The target is a bacterial methyltransferase type 11 domain-containing protein, possibly a single domain of it: MREAIVDYVKWALEHFSYEEPILDTCAGWEPNYYQPLFPGKRYIKQDMQEFDPPCIDILCDITDMKPVSDKSIGLVLNLESLEHIPYPQKAIDEIYRVLKPEGLLILTTVMHFKIHHAPKDYWRFTPEGIELLLRRFKILDCSLEGDLKRPKGIWVIAQKTSQPEEWGKLPVLRVVKSDDRFSEKMKRRMKRIIPKKNKK

The starting binder is a 120-residue nanobody: DVQLVESGGGLVQAGGSLGLSCAASGTIFKVIDAGWYRQAPGKQREMVATSDSSGSIHYADSAKGRFTISRDNAKNTVYLQMNSLKPEDTAVYYCNYFIIGRDGSFEDYWGQGTQVTVSS

The predicted pose of the binder on its target:
């Protein structure tokens, strides 16, 4: 798991208020690096599939979260998942539905990133694409990982507010540091996995 | 209509052990979290141990190393094994279940409590 995403979530928790429970959407397989940031909090994991050993609380499609009632969640996490969701606007609409008034969304996705299948890789979003998806939210932060023109990731904090005049507007974009340690570790692994050509 | 029944309390000498259990019954769709809390006379209710959705377990400092929480999800039952009991552990112990209902609402349910008394 990328350390930079964990750091972004930590930063968000230091700067923005949220309520319980937390819904970790598309939570994936263990280990979960995000739940330790919420010690003693009501933390619920959603995914459309179960894993071995079992670790998912709510099995459902994020585009149709029938087991979760309207206005029941204080904070939604959707981390490194949106590009794998075939109907991202439906997912965002469901996130909006389940959030309490003034509820918070922390969302991260990739832009300038290699194609990867997990299990499918459908989308790359620009900041304006994210703005459009979040048109019913107040966007509190939009961070570009590494580069203004070719960000590796786009990281967003958004809030379900009752003030429509504030909705759907990107704030001043921030360029934030990429996870160089994780990136360096991946570069070294690639060299080891593809040995024969330049490995002496 | 979820009901929680604690059992296993009683009187024990300091240094002794007790096992508590809490069975949930009623119309339960799914239990997300389970935990134990206690309230001594004149004090506020405090967390003792919780088992959250990831299987992570959290203990109060006063319980670490002496108490062990476990769950049997098939029976909707949570247990608290208390060893090396001290007079300071004297309290009414409550179980708590954090539950999702069939209507998708999240609710906290509390038992009526079981008395634990540790004599010196």
């Amino acid at each position: 798991m990328r350390e930079a995403i964990v750091d972004y979530v930590k930063w968000a928790l230091e700067h923005f208020s949220y309520e319980e429970p937390i819904l970790d959407t598309c939570a994936g397989w263990e280990p979960n690096y995000y739940q330790p940031l919420f010690p003693g909090k009501r933390y619920i994991k959603q995914d459309m599939q179960e894993f071995d050993p079992p670790c998912i609380d709510i099995l459902c499609d994020i585009t149709d979260m029938k087991p979760v009632s309207d206005k029941s969640i204080g904070l939604v996490l959707n981390l490194e998942s949106l590009e794998h969701i075939p109907y991202p606007q439906k997912a965002i609409d469901e996130i909006y539905r389940v959030l309490k008034p003034e509820g918070l969304l922390i969302l991260t996705t990739v832009m300038h990133f290699k194609i990867h299948h997990a299990p499918k890789d459908y989308w790359r979003f620009t900041p304006e694409g994210i703005e459009l998806l979040l048109r019913r939210f107040k966007i509190l932060d939009c961070s570009l990982e590494g580069d203004l023109k070719r960000p590796k990731g786009i990281w967003v904090i958004a809030q379900k507010t009752s003030q429509p005049e504030e909705w759907g507007k990107l704030p001043v974009l921030r360029v934030v540091k990429s996870d160089d340690r994780f990136s360096e570790k991946m570069k070294r692994r690639m060299k080891r996995i593809i040995p024969k050509k330049n490995k002496k | 209509d979820v009901q929680l029944v604690e059992s296993g309390g009683g009187l024990v000498q300091a240094g002794g052990s007790l096992g508590l259990s809490c069975a949930a019954s009623g119309t339960i769709f799914k239990v997300i979290d389970a935990g134990w809390y206690r309230q001594a006379p004149g004090k506020q209710r405090e967390m003792v141990a919780t088992s959250d959705s990831s299987g992570s377990i959290h203990y109060a400092d006063s319980a670490k190393g002496r108490f062990t929480i476990s769950r049997d999800n098939a029976k909707n039952t949570v247990y608290l094994q208390m060893n090396s009991l001290k007079p300071e552990d004297t309290a009414v112990y409550y179980c708590n279940y954090f539950i999702i209902g069939r209507d998708g609402s999240f609710e906290d349910y509390w038992g009526q409590g079981t008395q634990v008394t540790v004599s010196s």

Numbering runs sequentially along each chain and follows no antibody scheme. All structures and outcomes here are computed predictions about the interface, not measurements.

The site is mostly loops around a strand bearing the target's Tyr43 and Ile44. It offers a hydrophobic patch at Ile44, Ile58, Val68 and Ile73, and charged side chains at Arg42 and Asp57.

In the starting binder, Lys30 and Ile32 of CDR1 rest against target Asp57. In CDR2, Asp52 hydrogen-bonds to target Gln35 and Ser53 to target Asp57. CDR3 lays Phe98, Ile100 and Phe106 over the patch, meets target Arg42 through Asn96, Phe98 and Asp108, and hydrogen-bonds to target Ser69 through the Gly104 backbone.

## Trial 1

Carrying K30R + D108G, the binder is predicted to bind far worse than the starting design. Arginine keeps the positive charge beside target Asp57, but glycine removes the carboxylate that forms a salt bridge with target Arg42. That loss is a plausible cause, although the variant cannot be placed reliably on the target and neither replacement is tested alone.

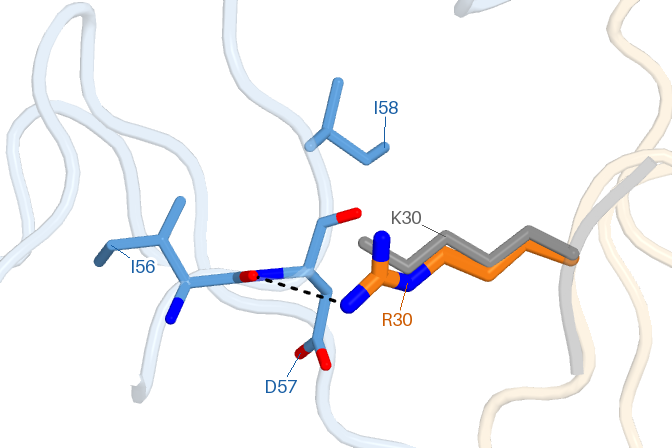
K30R near target Ile56, Asp57 and Ile58, with the old side chain gray, the new one orange and target residues blue. Throughout, dashed lines are the polar contacts of just the one model drawn; only those that persist from model to model count as bonds in the text.

## Trial 2

K30W + S53I is a large predicted loss for binding. Both original side chains touch target Asp57, and the variant has no dependable binding geometry. Tryptophan removes a positive charge and isoleucine a hydrogen-bonding hydroxyl, which may leave the acid with poorly matched neighbors.

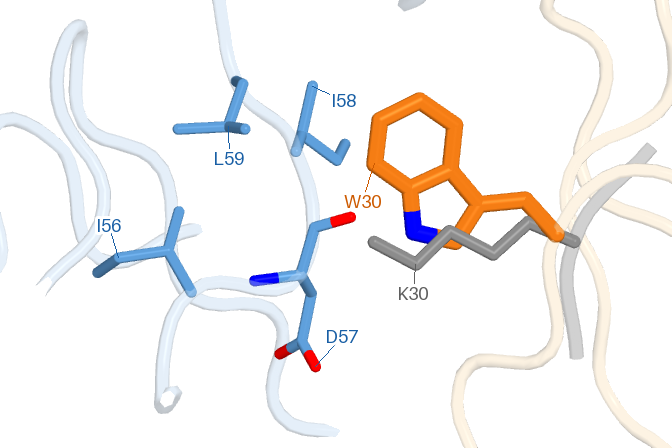
K30W beside target Ile56, Asp57, Ile58 and Leu59.

## Trial 3

The modelled outcome of F98Y + D108Y for engagement of the target is a severe loss. Binder Phe98 lies against target Arg42 and Ile44, where tyrosine adds a hydroxyl that may be hard to bury. Tyrosine at 108 cannot maintain the salt bridge to Arg42. Either could matter, as the new contacts are unresolved.

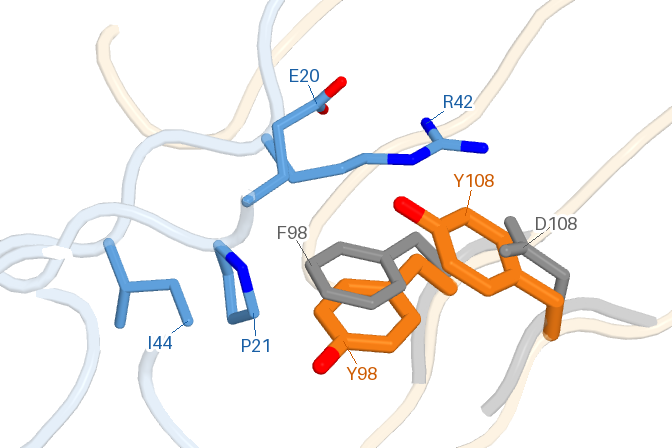
F98Y + D108Y overlaid on the earlier pose, with target Glu20, Pro21, Arg42 and Ile44.

## Trial 4

With D52V + S54A, predicted binding moves sharply downward. In CDR2, valine cannot reproduce the hydrogen bond from Asp52 to target Gln35, while Ser54 only grazes target Glu30 and Lys45. No trustworthy complex emerges, so the cost of making this loop less polar remains an inference.

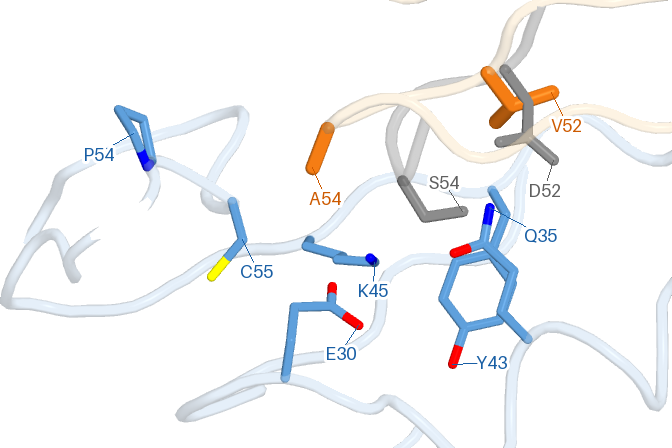
D52V + S54A near target Glu30, Gln35, Tyr43 and Lys45.

## Trial 5

Carrying K30S + D108L, the binder is expected to bind much worse than the running best, still the starting design. Its placement becomes uncertain. Serine is probably too short to reach target Asp57 as lysine does, and leucine offers target Arg42 no countercharge. Three different replacements of binder Asp108 have now accompanied large losses, each alongside another change.

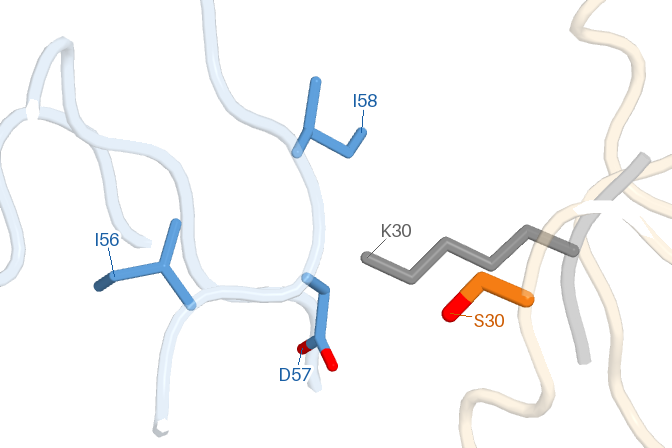
K30S beside target Ile56, Asp57 and Ile58.

## Trial 6

F98L + F106L is a predicted gain for binding, and both replacements enter the running best. In CDR3, Leu98 keeps the contacts with target Arg42 and Ile44. Leu106 stays on target Ile44 and Ile58, gives up Val68, Ser72 and Ile73, and forms a main-chain hydrogen bond with Pro67.

Elsewhere, binder Lys30 now makes a salt bridge with target Asp57, while binder Asp33 and His58 settle against target Arg42 and Pro39, respectively. The hydrogen bonds from binder Ser53 and Asn96 disappear. The smaller hydrophobic side chains seem to let the whole binding face reseat.

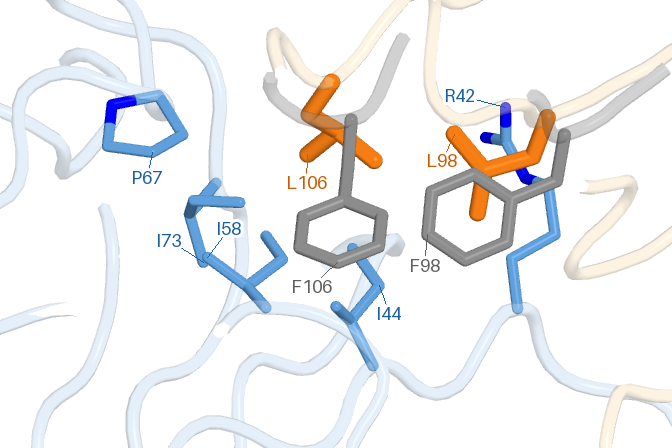
F98L + F106L, with the old binder overlaid on the new pose, among target Arg42, Ile44, Ile58, Pro67 and Ile73.

## Trial 7

The computed outcome of K30P + S105A is a steep loss of engagement, with no credible bound arrangement. Proline removes the salt bridge to target Asp57 and constrains the CDR1 backbone. Because binder Ser105 only brushes target Pro67, K30P is the likelier cause, though the pair does not prove it.

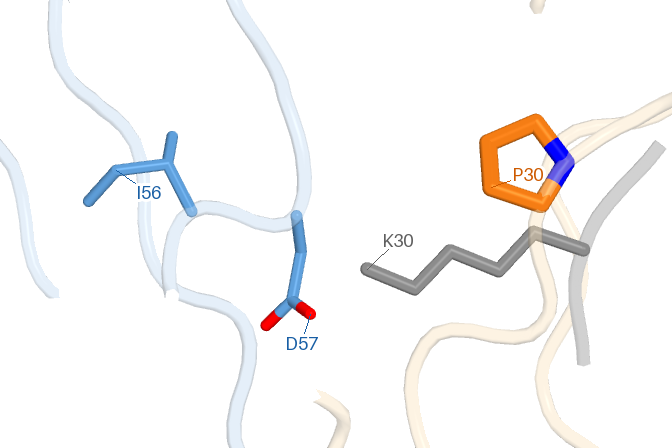
K30P next to target Ile56 and Asp57.

## Trial 8

T50F + S54D sends predicted binding sharply downward. These CDR2 positions make only marginal contact, Thr50 with target Gly40 and Ser54 with target Gln35, so lost contacts explain little. A bulky ring or an added charge may be hard to accommodate, but the modelled complex is too uncertain to tell.

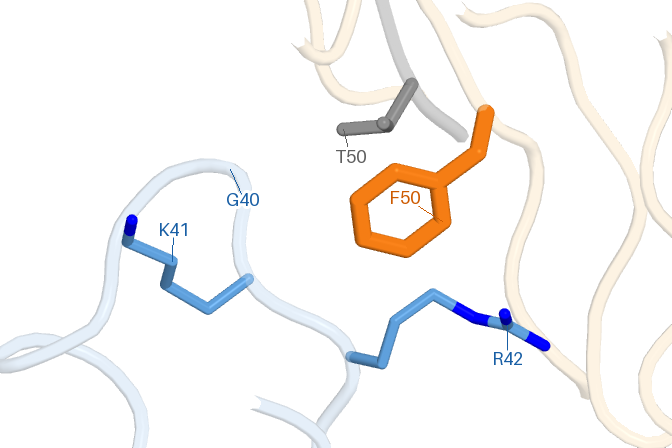
T50F near target Gly40, Lys41 and Arg42.

## Trial 9

Carrying I32L, the binder is predicted to bind far worse than the running best. Ile32 of CDR1 rests on target Asp57, and with leucine the binder has no well-defined position. The two residues share size and hydrophobicity but branch at different carbons, suggesting that exact shape matters here.

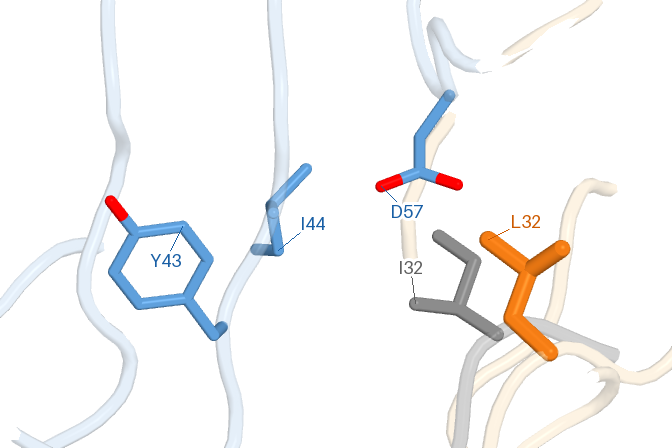
I32L overlaid on the earlier pose, with target Tyr43, Ile44 and Asp57.

## Trial 10

S53P is a large loss for modelled binding. In the running best, Ser53 only skims target Gln35, Tyr43, Lys45 and Asp57, yet the variant cannot be positioned with confidence. Proline removes a backbone NH and restricts backbone angles, so it may distort CDR2.

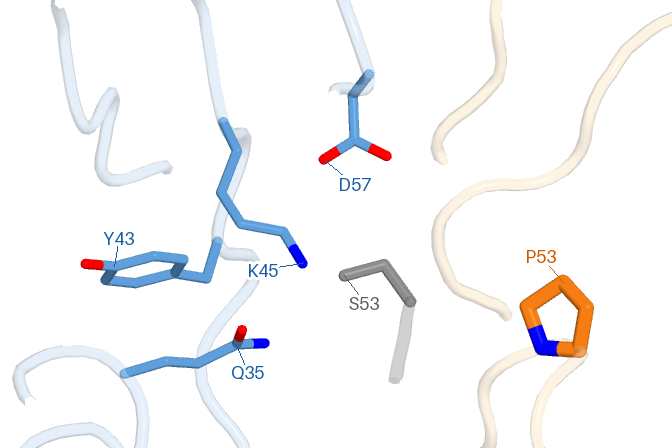
S53P overlaid on the earlier pose, with target Gln35, Tyr43, Lys45 and Asp57.

## Trial 11

The predicted outcome of L106V for engagement is a heavy loss. Binder Leu106 covers target Ile44 and Ile58 while its backbone bonds to Pro67, and the variant yields no reliable contacts to compare. Valine, shorter and branched nearer the backbone, may fall short of the patch or disturb that bond.

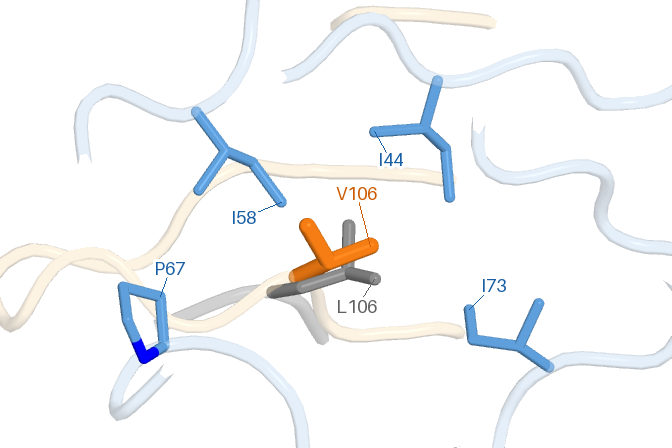
L106V overlaid on the earlier pose, with target Ile44, Ile58, Pro67 and Ile73.

## Trial 12

With G104D, predicted binding moves upward, and Asp104 joins the running best. This CDR3 position has only glancing contact with target Pro67 before and after, so the contacts do not explain the gain. Aspartate may limit the loop's flexibility or suit a solvent-facing position.

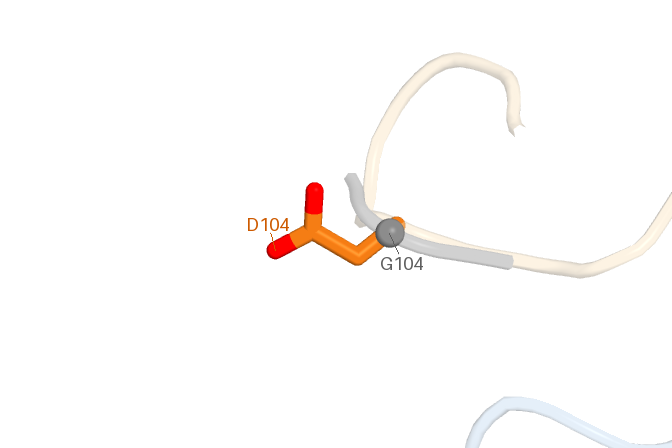
G104D, with no target residue close enough to be drawn.

## Trial 13

Carrying D104F, the binder is expected to bind worse than the running best, so Asp104 stays. Phenylalanine scarcely reaches target Pro67, just as aspartate does. The ring gains no packing, and leaving it exposed may account for the decline.

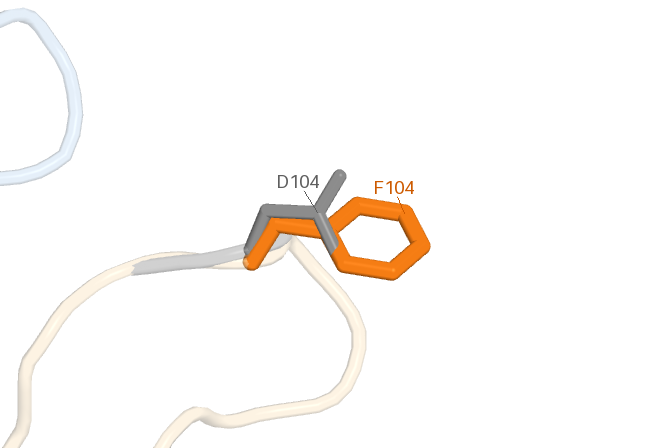
D104F, with no target residue near enough to show.

## Trial 14

D33T + H58Y is a computed gain for binding, and both replacements are carried forward. The partners are unchanged: Thr33 of CDR1 lies against target Arg42, and Tyr58 of CDR2 against target Pro39 and Gly40. Tyrosine may cover the proline ring better, and binder Asp33 had no salt bridge to lose. Neither replacement can be credited separately.

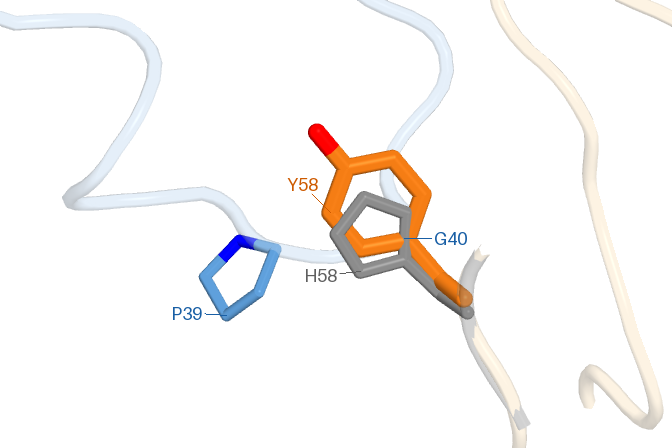
H58Y against target Pro39 and Gly40.

## Trial 15

The modelled outcome of L106F for engagement is a large loss. Phenylalanine keeps the contacts with target Ile44, Ile58 and Pro67 and extends to Ser72 and Ile73. Binder Ser53 regains its hydrogen bond to target Asp57, but binder Thr33 comes away from target Arg42. The larger ring may shift the binder into a poorer overall fit despite touching more of the patch.

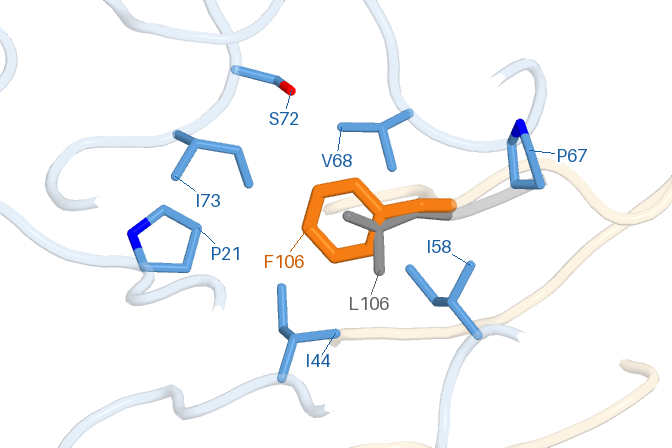
L106F among target Ile44, Ile58, Pro67, Ser72 and Ile73.

## Trial 16

With T33N + D104G, predicted binding stays about level, and the running best is retained. Binder Asn33 meets target Arg42 as threonine does, and Gly104 remains at the fringe of target Pro67. Since G104D helps on its own earlier, either asparagine offsets its reversal or aspartate matters less in this background.

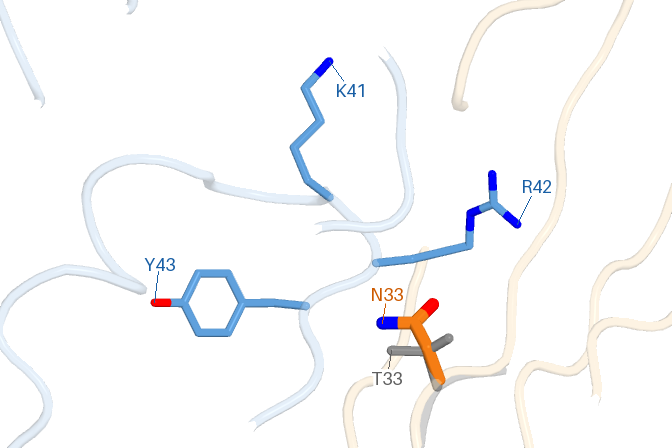
T33N beside target Lys41, Arg42 and Tyr43.

## The best design

The overall best comes from trial 14 and carries D33T + H58Y + F98L + G104D + F106L. It is predicted to bind far better than the start, with a confidently modelled interface.

Its sequence is: DVQLVESGGGLVQAGGSLGLSCAASGTIFKVITAGWYRQAPGKQREMVATSDSSGSIYYADSAKGRFTISRDNAKNTVYLQMNSLKPEDTAVYYCNYLIIGRDDSLEDYWGQGTQVTVSS

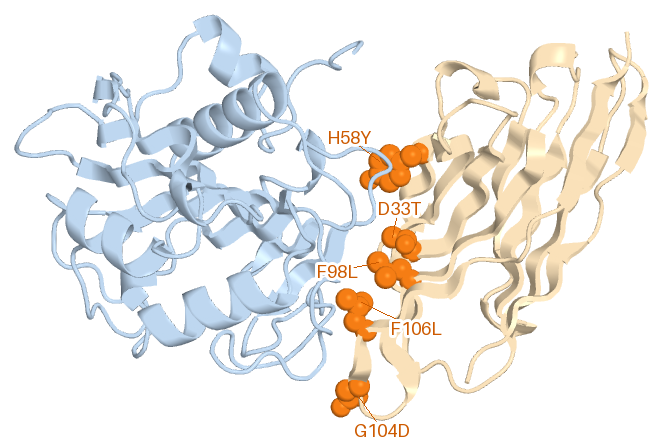
The final complex, with the target pale blue, the binder pale orange and side chains that differ from the start as orange spheres.

## What this target wants

The predictions favor closely fitted aliphatic side chains over target Ile44 and Ile58, supplied by binder Ile32, Leu98, Ile100 and Leu106. Single replacements give the clearest evidence for isoleucine over leucine at 32, and for leucine over valine or phenylalanine at 106. Leu98 is supported only as part of a pair, and Ile100 is never varied.

They also favor complementary charges: binder Lys30 pairs with target Asp57 and bonds to the Ile56 backbone, while binder Asp108 pairs with target Arg42. Every variant lacking either fares far worse, though always with a second change. Around this core, the favored binder has tyrosine at 58 on target Pro39 and Gly40, a small neutral polar residue at 33 on target Arg42, and aspartate at 104, where glycine also serves alongside Asn33.

The predictions argue against proline at binder position 53, phenylalanine at 104 or 106 and, less certainly, hydrophobic replacements of the polar CDR2 residues. On this site they favor precise fit over added bulk.